The target was a bacterial NADP-dependent oxidoreductase domain-containing protein.

Target sequence: MSNRMNKMNRREFIGGTMAATVAMATGTATAFADSGQQSKKKTVKDLPYNPRTHKAMPTRNLGKTGYQVGIFSLGGQATLEIKGKEKDSVDIINRAIDLGVNYIDTAAGYGNGVSEINIGRVLKDRRNEVFQTSKTADRTYDGSMQLLEKTLKQLQTDHLDLWQLHNVRTQDELDKIFSKDGALKALLKAREDGMVRFLGVRVFATEFRTNGRN

Starting minibinder sequence: MLEKAYEYLDELAEAYYKFLRENGYPDDEEVDSDFIVFLTFYFKGKKVEIIMPISEIRRRRRR

Predicted starting complex, target first:
Amino acid sequence: MSNRMNKMNRREFIGGTMAATVAMATGTATAFADSGQQSKKKTVKDLPYNPRTHKAMPTRNLGKTGYQVGIFSLGGQATLEIKGKEKDSVDIINRAIDLGVNYIDTAAGYGNGVSEINIGRVLKDRRNEVFQTSKTADRTYDGSMQLLEKTLKQLQTDHLDLWQLHNVRTQDELDKIFSKDGALKALLKAREDGMVRFLGVRVFATEFRTNGRN
Amino acid sequence: MLEKAYEYLDELAEAYYKFLRENGYPDDEEVDSDFIVFLTFYFKGKKVEIIMPISEIRRRRRR
Repeated sequence: MSNRMNKMNRREFIGGTMAATVAMATGTATAFADSGQQSKKKTVKDLPYNPRTHKAMPTRNLGKTGYQVGIFSLGGQATLEIKGKEKDSVDIINRAIDLGVNYIDTAAGYGNGVSEINIGRVLKDRRNEVFQTSKTADRTYDGSMQLLEKTLKQLQTDHLDLWQLHNVRTQDELDKIFSKDGALKALLKAREDGMVRFLGVRVFATEFRTNGRN
Repeated sequence: MLEKAYEYLDELAEAYYKFLRENGYPDDEEVDSDFIVFLTFYFKGKKVEIIMPISEIRRRRRR
């Protein structure tokens, strides 16, 4: 049907929205003293599972979470954030999950919420098949909690698997995030309340060949 | 070469643990294992991400 369009264009489309490369740094001196008691069952949500991922692509452990994320992930920008492209977006998301994608990246700011809304149209029926993430760019407690509530409504789910501080670049941002009423407090509260399972921060290294004179 | 990125990670980890201490949060291995750092940088024009739990950054700071 489309040898001319062969899969490279679709891979670029999916890969182009997700520039995330999952590279596991070292490992994990993971000697847990896990007692195995049932005390943790009240706060732990089951991780999702896409049974197609293992046969479709290599996976990597996401940090120390135990979640085996496929090396190809679906990104929430590009088509998914475009207003008026709902059918295309839903088709793309369903197709990605069918092909074994098990991790969907998005953010509250993508398309002014359009990305989350389109993903939510699929998640209402397929939530347990994907590790669903989002991000807050708000550095305050109140703003981040407001964004989280909006995110959960738009994704049509009661929880995220991962909630991240978006694109932290500067010391001033760190100071605000880690202040008394900063966004870290929101992340910790959201985890405590069961609204998110894992927390994260996306940090940009500002220089690799900088002048370094100081 | 990535030294400035690691210095920034050190600042991040220090701020995180200071926040925990000052606000009465325990130094909780479970929470630290649930807190994931995505270090993003560009190498030869391509975006690269390194993914690690925040506890990994604390271990690297011990000298």

All structures and binding effects described here were predicted by computation, and none was measured experimentally.

The first design carried F38K, in the binder's first strand, where Phe38 lay against the target's Leu62, Leu162, Gln164 and Arg202. Predicted binding was about the same, and the starting sequence remained the best design so far. The lysine kept the backbone hydrogen bonds to target Val201 and Val203, still touched Arg202 and formed a salt bridge with Asp105. That charge pairing may have offset the lost hydrophobic contact.

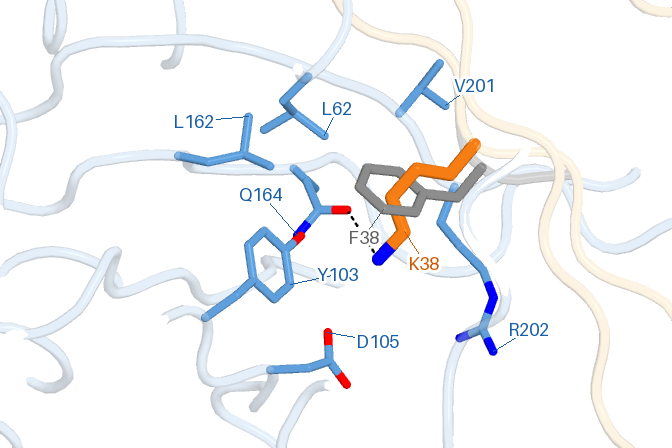
F38K near target Leu62, Asp105 and Arg202, with the old side chain in gray, the new one in orange and target residues in blue. In every panel, a dashed line is a polar contact in that particular model; only those that persist from model to model count as bonds in the text.

E56P changed a glutamate in the binder's third helix that had no stable contact with the target. The design underperformed in silico and was set aside. Proline made no lasting contact either, but the binder shifted and its Phe35 lost touch with target Leu184 and Leu187. Proline lacks the amide hydrogen used in helical hydrogen bonds, so it may have acted by distorting the fold.

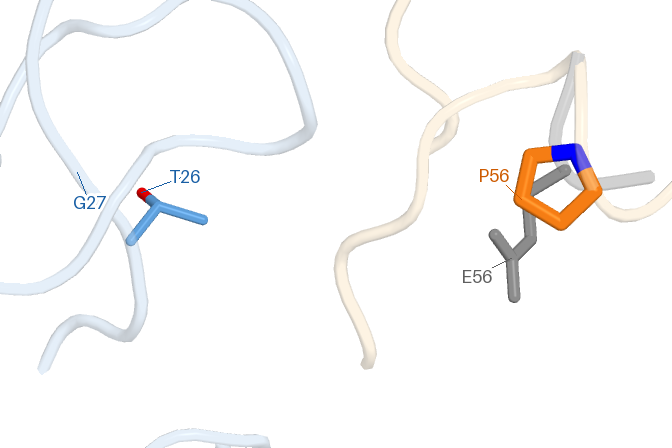
E56P, shown with target Thr26 and Gly27.

D34Y+P53A altered the second helix and second strand. Binder Asp34 formed salt bridges with target Arg191 and Arg197, while binder Pro53 rested against target Lys64. The pair was predicted to bind more weakly. The tyrosine lay along target Arg191, Phe198 and Leu199 without the salt bridges, and the alanine still reached Lys64. Lost charge pairing was a plausible cause, although neither mutation was tested alone.

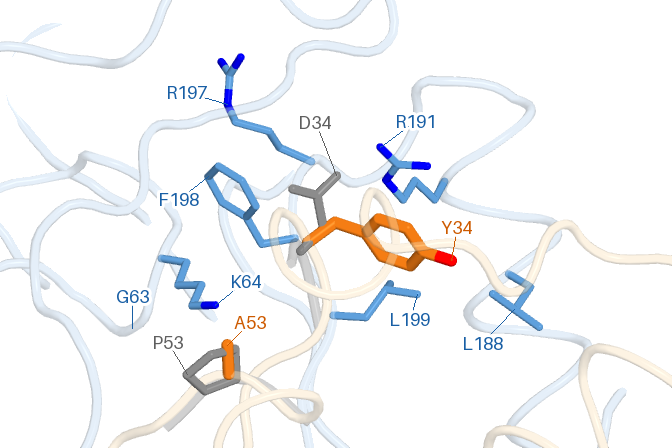
D34Y+P53A with target Lys64, Arg191, Arg197 and Phe198.

In the binder's first helix, L2R+A15N replaced Leu2, which had no persistent target partner, and Ala15, which touched target Phe178. The mutations were expected to make little difference and were not kept. The arginine found no partner and the asparagine still met Phe178, suggesting that these positions could accept polar side chains.

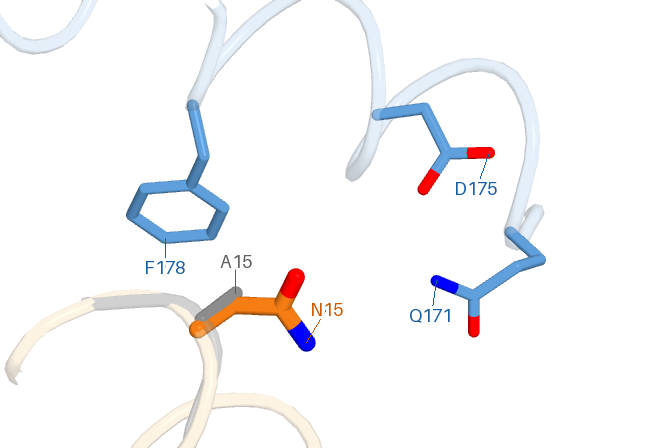
A15N beside target Gln171, Asp175 and Phe178.

T40I+P53R changed both binder strands. Thr40 contacted target Phe204 and made backbone hydrogen bonds to Val203 and Ala205, and binder Pro53 adjoined target Lys64. Together the mutations were expected to hurt. The isoleucine kept those bonds and also reached target Arg202, but the new arginine put positive charge next to Lys64. The binder moved, and its Asp34 lost the salt bridge to target Arg197. Repulsion may have contributed, though its effect could not be separated from that of T40I.

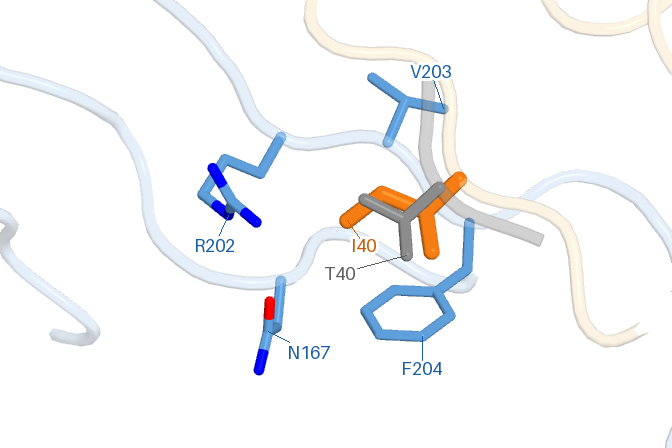
T40I with target Arg202, Val203 and Phe204.

V37R replaced a first-strand valine that sat against target Val201. This design was predicted to bind far more weakly than the best design so far. The arginine still touched Val201, but the binder was displaced, separating its Asp34 from target Arg197 and its Phe35 from target Leu184. A long, charged side chain probably fitted poorly in a space suited to a compact, hydrophobic one.

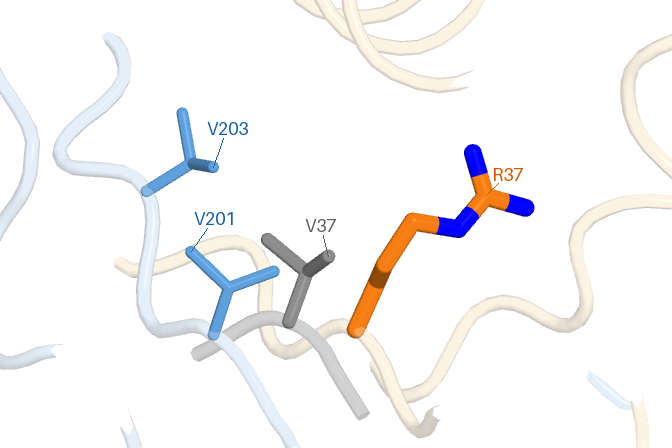
V37R next to target Val201 and Val203.

E11T+F38M involved binder Glu11, a first-helix residue that grazed target Gln171, and binder Phe38, whose ring met target Leu62, Leu162, Gln164 and Arg202. The design performed about as well in silico as the starting sequence, which was retained. In a shifted pose, the threonine only brushed target Gln171 and Leu174, and the methionine kept Gln164, Arg202 and the backbone bonds. As with F38K, the aromatic ring appeared dispensable.

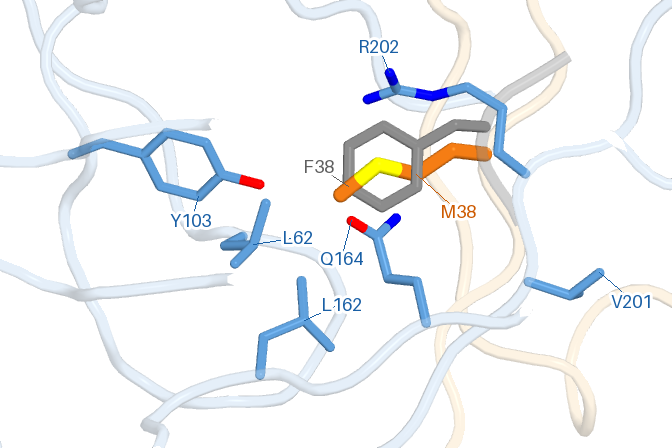
F38M among target Leu62, Leu162, Gln164 and Arg202.

The next design was I36G+R59E. Binder Ile36, in the first strand, leaned on target Leu62 and Thr65, and binder Arg59, in the third helix, stood near the similarly charged target Lys64. Weaker binding was predicted. The glycine kept the backbone bonds to target Val201 and Leu199 but offered no side-chain contact, the glutamate found no steady partner, and the pose changed. Lost packing and a more flexible strand may have outweighed any relief of repulsion.

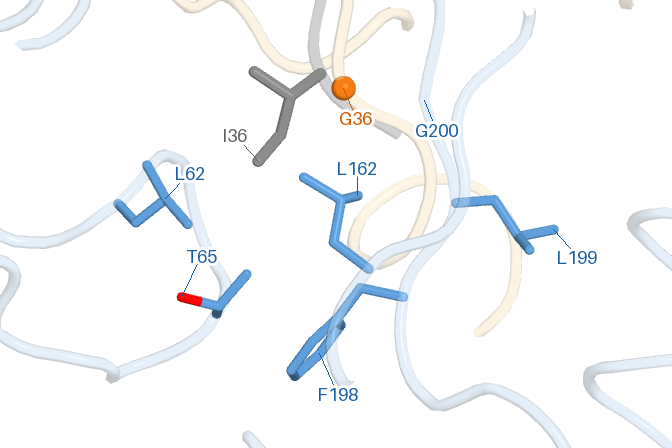
I36G with target Leu62, Thr65 and Leu199.

Y8W+E49Q replaced the binder's first-helix Tyr8, which contacted target Val203, and its second-strand Glu49, which formed a salt bridge with target Arg202. The computed outcome was essentially neutral, and neither mutation was carried forward. The tryptophan spread over target Thr170, Gln171, Leu174, Phe208 and Arg209, while the glutamine scarcely reached Arg202. The broader contact and the lost salt bridge may have cancelled, or both may have mattered little.

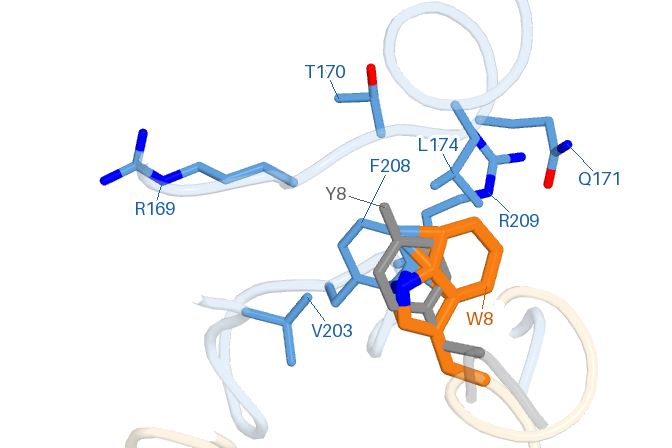
Y8W with target Thr170, Gln171, Leu174, Val203 and Phe208.

K4L+F35Y changed binder Lys4, a first-helix residue without a regular target contact, and binder Phe35, which nestled from the first strand among target Leu184, Leu187, Leu199, Gly200 and Val201. In silico, this design underperformed. The leucine gained contact with target Phe208, but the tyrosine no longer engaged Leu187 or Gly200. Burying a hydroxyl in this nonpolar patch was a likely cost, though K4L could not be ruled out.

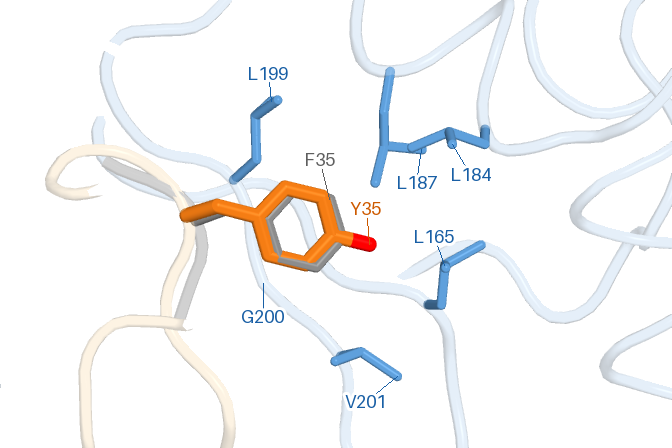
F35Y among target Leu184, Leu187, Leu199 and Val201.

L20H+D34S replaced the binder's first-helix Leu20, which skimmed target Leu188, and its Asp34, the partner of target Arg191 and Arg197. The combination was expected to hurt binding. The pose shifted, with the histidine settling against Leu188 and the serine forming a hydrogen bond to Arg191 in place of the salt bridges. Like the earlier tyrosine, the serine pointed to a preference for negative charge at position 34, although each came with another mutation.

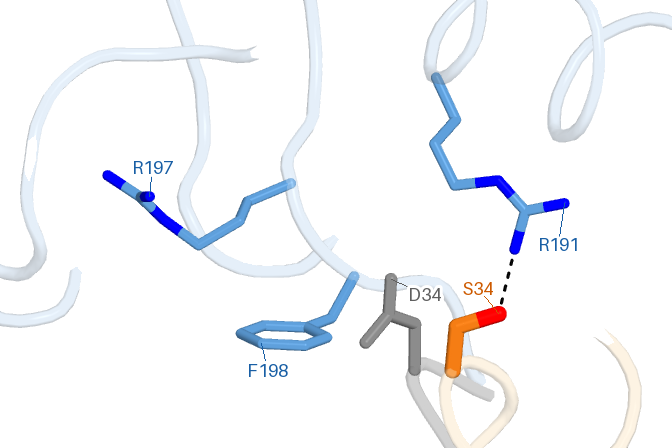
D34S facing target Arg191, Arg197 and Phe198.

In L12R+E56G, the affected binder residues were Leu12, in the first helix against target Phe178, and Glu56, which had no consistent contact. Much weaker binding was predicted. The binder could not be placed reliably, so no new contacts could explain the result. Arginine may have been incompatible with the hydrophobic face of the first helix, and glycine may also have loosened the third.

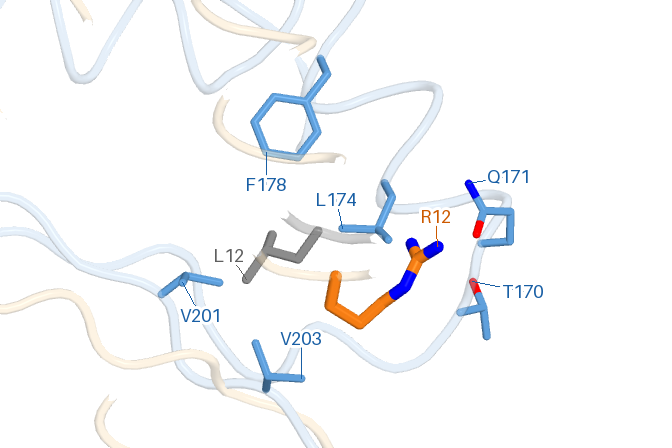
L12R laid onto the earlier design's pose, with target Leu174, Phe178, Val201 and Val203.

L39A+P53D changed binder Leu39, which reached from the first strand to target Val203 and Ala205, and binder Pro53, beside target Lys64. The design underperformed by a wide margin in silico. Its position on the target was too uncertain for contacts to be assigned. Alanine might have left a hydrophobic gap, or losing the proline might have altered the local backbone. Every design that replaced Pro53 fared worse, but none isolated that change.

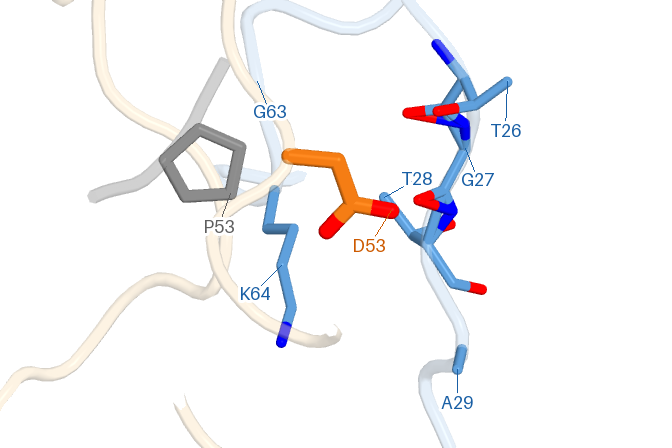
P53D superimposed on the earlier design's pose, with target Thr26, Gly63 and Lys64.

K47Q+S55H exchanged the binder's second-strand Lys47, which lacked a stable target contact, and its third-helix Ser55, which lightly touched target Lys64. This design was predicted to bind more weakly, leaving the starting sequence as the best design so far. The glutamine stayed unengaged, and the histidine lay against Lys64 and hydrogen-bonded to it. Elsewhere, binder Phe19 lost target Ser179 and binder Phe35 lost target Leu187. Both losses had also occurred in a neutral design, so the contacts did not explain the decline.

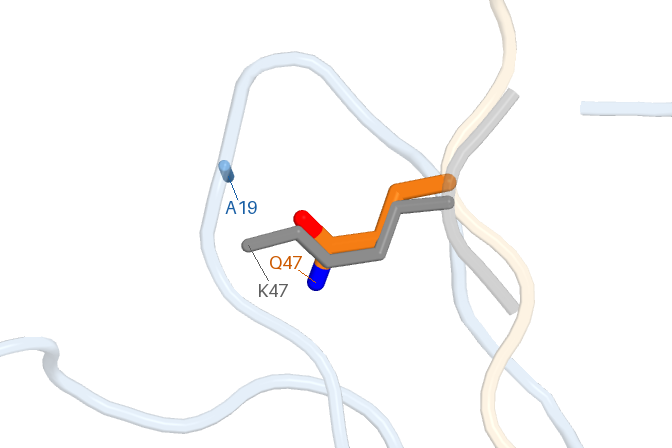
K47Q, shown with target Ala19.

Y8L+L39V altered two binder residues that converged on target Val203: Tyr8 from the first helix, and Leu39, which also met target Ala205, from the first strand. The design outperformed the starting sequence in silico and became the best design so far. In an adjusted pose, the new leucine contacted both Val203 and Ala205, the valine only grazed them, and binder Leu12 also reached Val203. The smaller hydrophobic side chains may have let the helix settle more snugly against the target strand, though neither mutation could be credited alone.

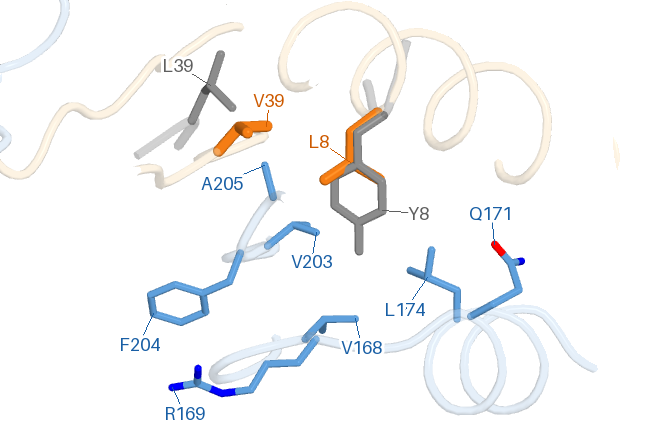
Y8L+L39V around target Leu174, Val203 and Ala205.

On this background, L20P+Y25I replaced binder Leu20, in the first helix, and binder Tyr25, in the following loop. Both touched target Leu188, the leucine only faintly. The pair was expected to hurt severely and was discarded. The proline made no lasting contact, the isoleucine hardly reached Leu188, and the binder moved so that its Leu12 left target Val203 and its Val31 left target Arg191. Proline probably disrupted the helix, and loss of the tyrosine ring may have added to the damage.

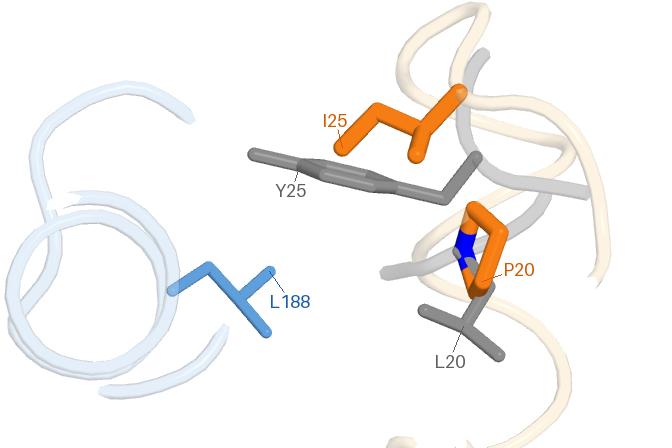
L20P+Y25I near target Leu188, with the old binder laid onto the new pose.

L12I was also made in the Y8L+L39V design, where binder Leu12 contacted target Leu174, Phe178 and Val203. It was predicted to bind more tightly and was retained. The isoleucine kept Leu174 and Val203 but not Phe178, and as the pose shifted, binder Ile36 lost target Leu62. The contacts alone therefore did not account for the gain. Isoleucine branches closer to the backbone than leucine, and that shape may have suited this hydrophobic site better.

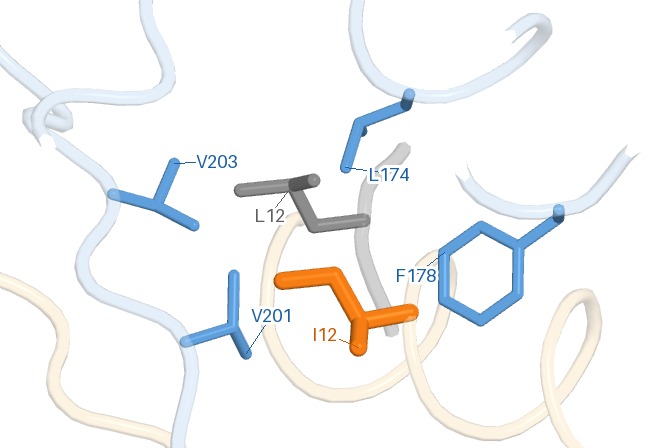
L12I among target Leu174, Phe178, Val201 and Val203.

The best design overall carried Y8L+L12I+L39V. It far outperformed the starting minibinder in silico, and its interface was modelled with confidence.

Final sequence: MLEKAYELLDEIAEAYYKFLRENGYPDDEEVDSDFIVFVTFYFKGKKVEIIMPISEIRRRRRR

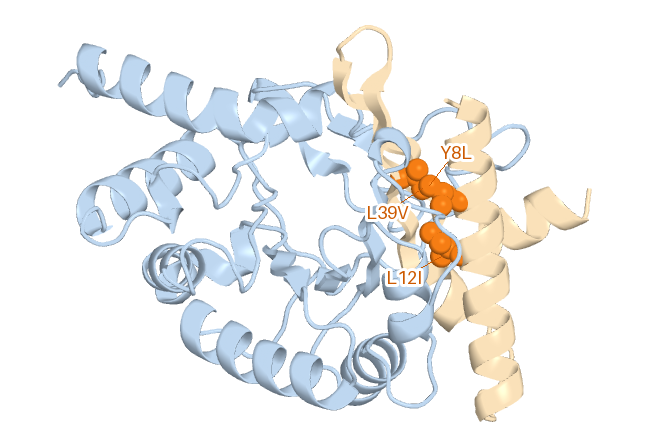
The final complex, with the target in pale blue, the binder in pale orange and the side chains of Y8L+L12I+L39V as orange spheres.

Taken together, the predictions favored a binder that paired its backbone at positions 34, 36, 38 and 40 with the target segment from Leu199 to Ala205 and covered the adjoining hydrophobic surface with a helix. The gains came around target Val203, from aliphatic binder residues: Leu8 together with Val39, and then Ile12. The favored binder also kept a compact Val37 against target Val201, a nonpolar Phe35 by target Leu184 and Leu187, and an acidic Asp34 facing target Arg191 and Arg197. It retained Tyr25, Ile36 and Pro53 as well, although support for these, as for Asp34 and Phe35, came only from paired mutations. Binder Tyr16 and Phe19 covered target Phe178 and Leu184 but were never varied, whereas positions 2, 15 and 38 tolerated the replacements tried.

The predictions argued against arginine at binder position 37 and probably at 12, and against proline within the helices. More tentatively, they disfavored trimming the first strand's hydrophobic residues to glycine or alanine. Larger side chains and added contacts did not by themselves improve predicted binding, which appeared to depend more on how well the hydrophobic residues fitted beside the paired strands.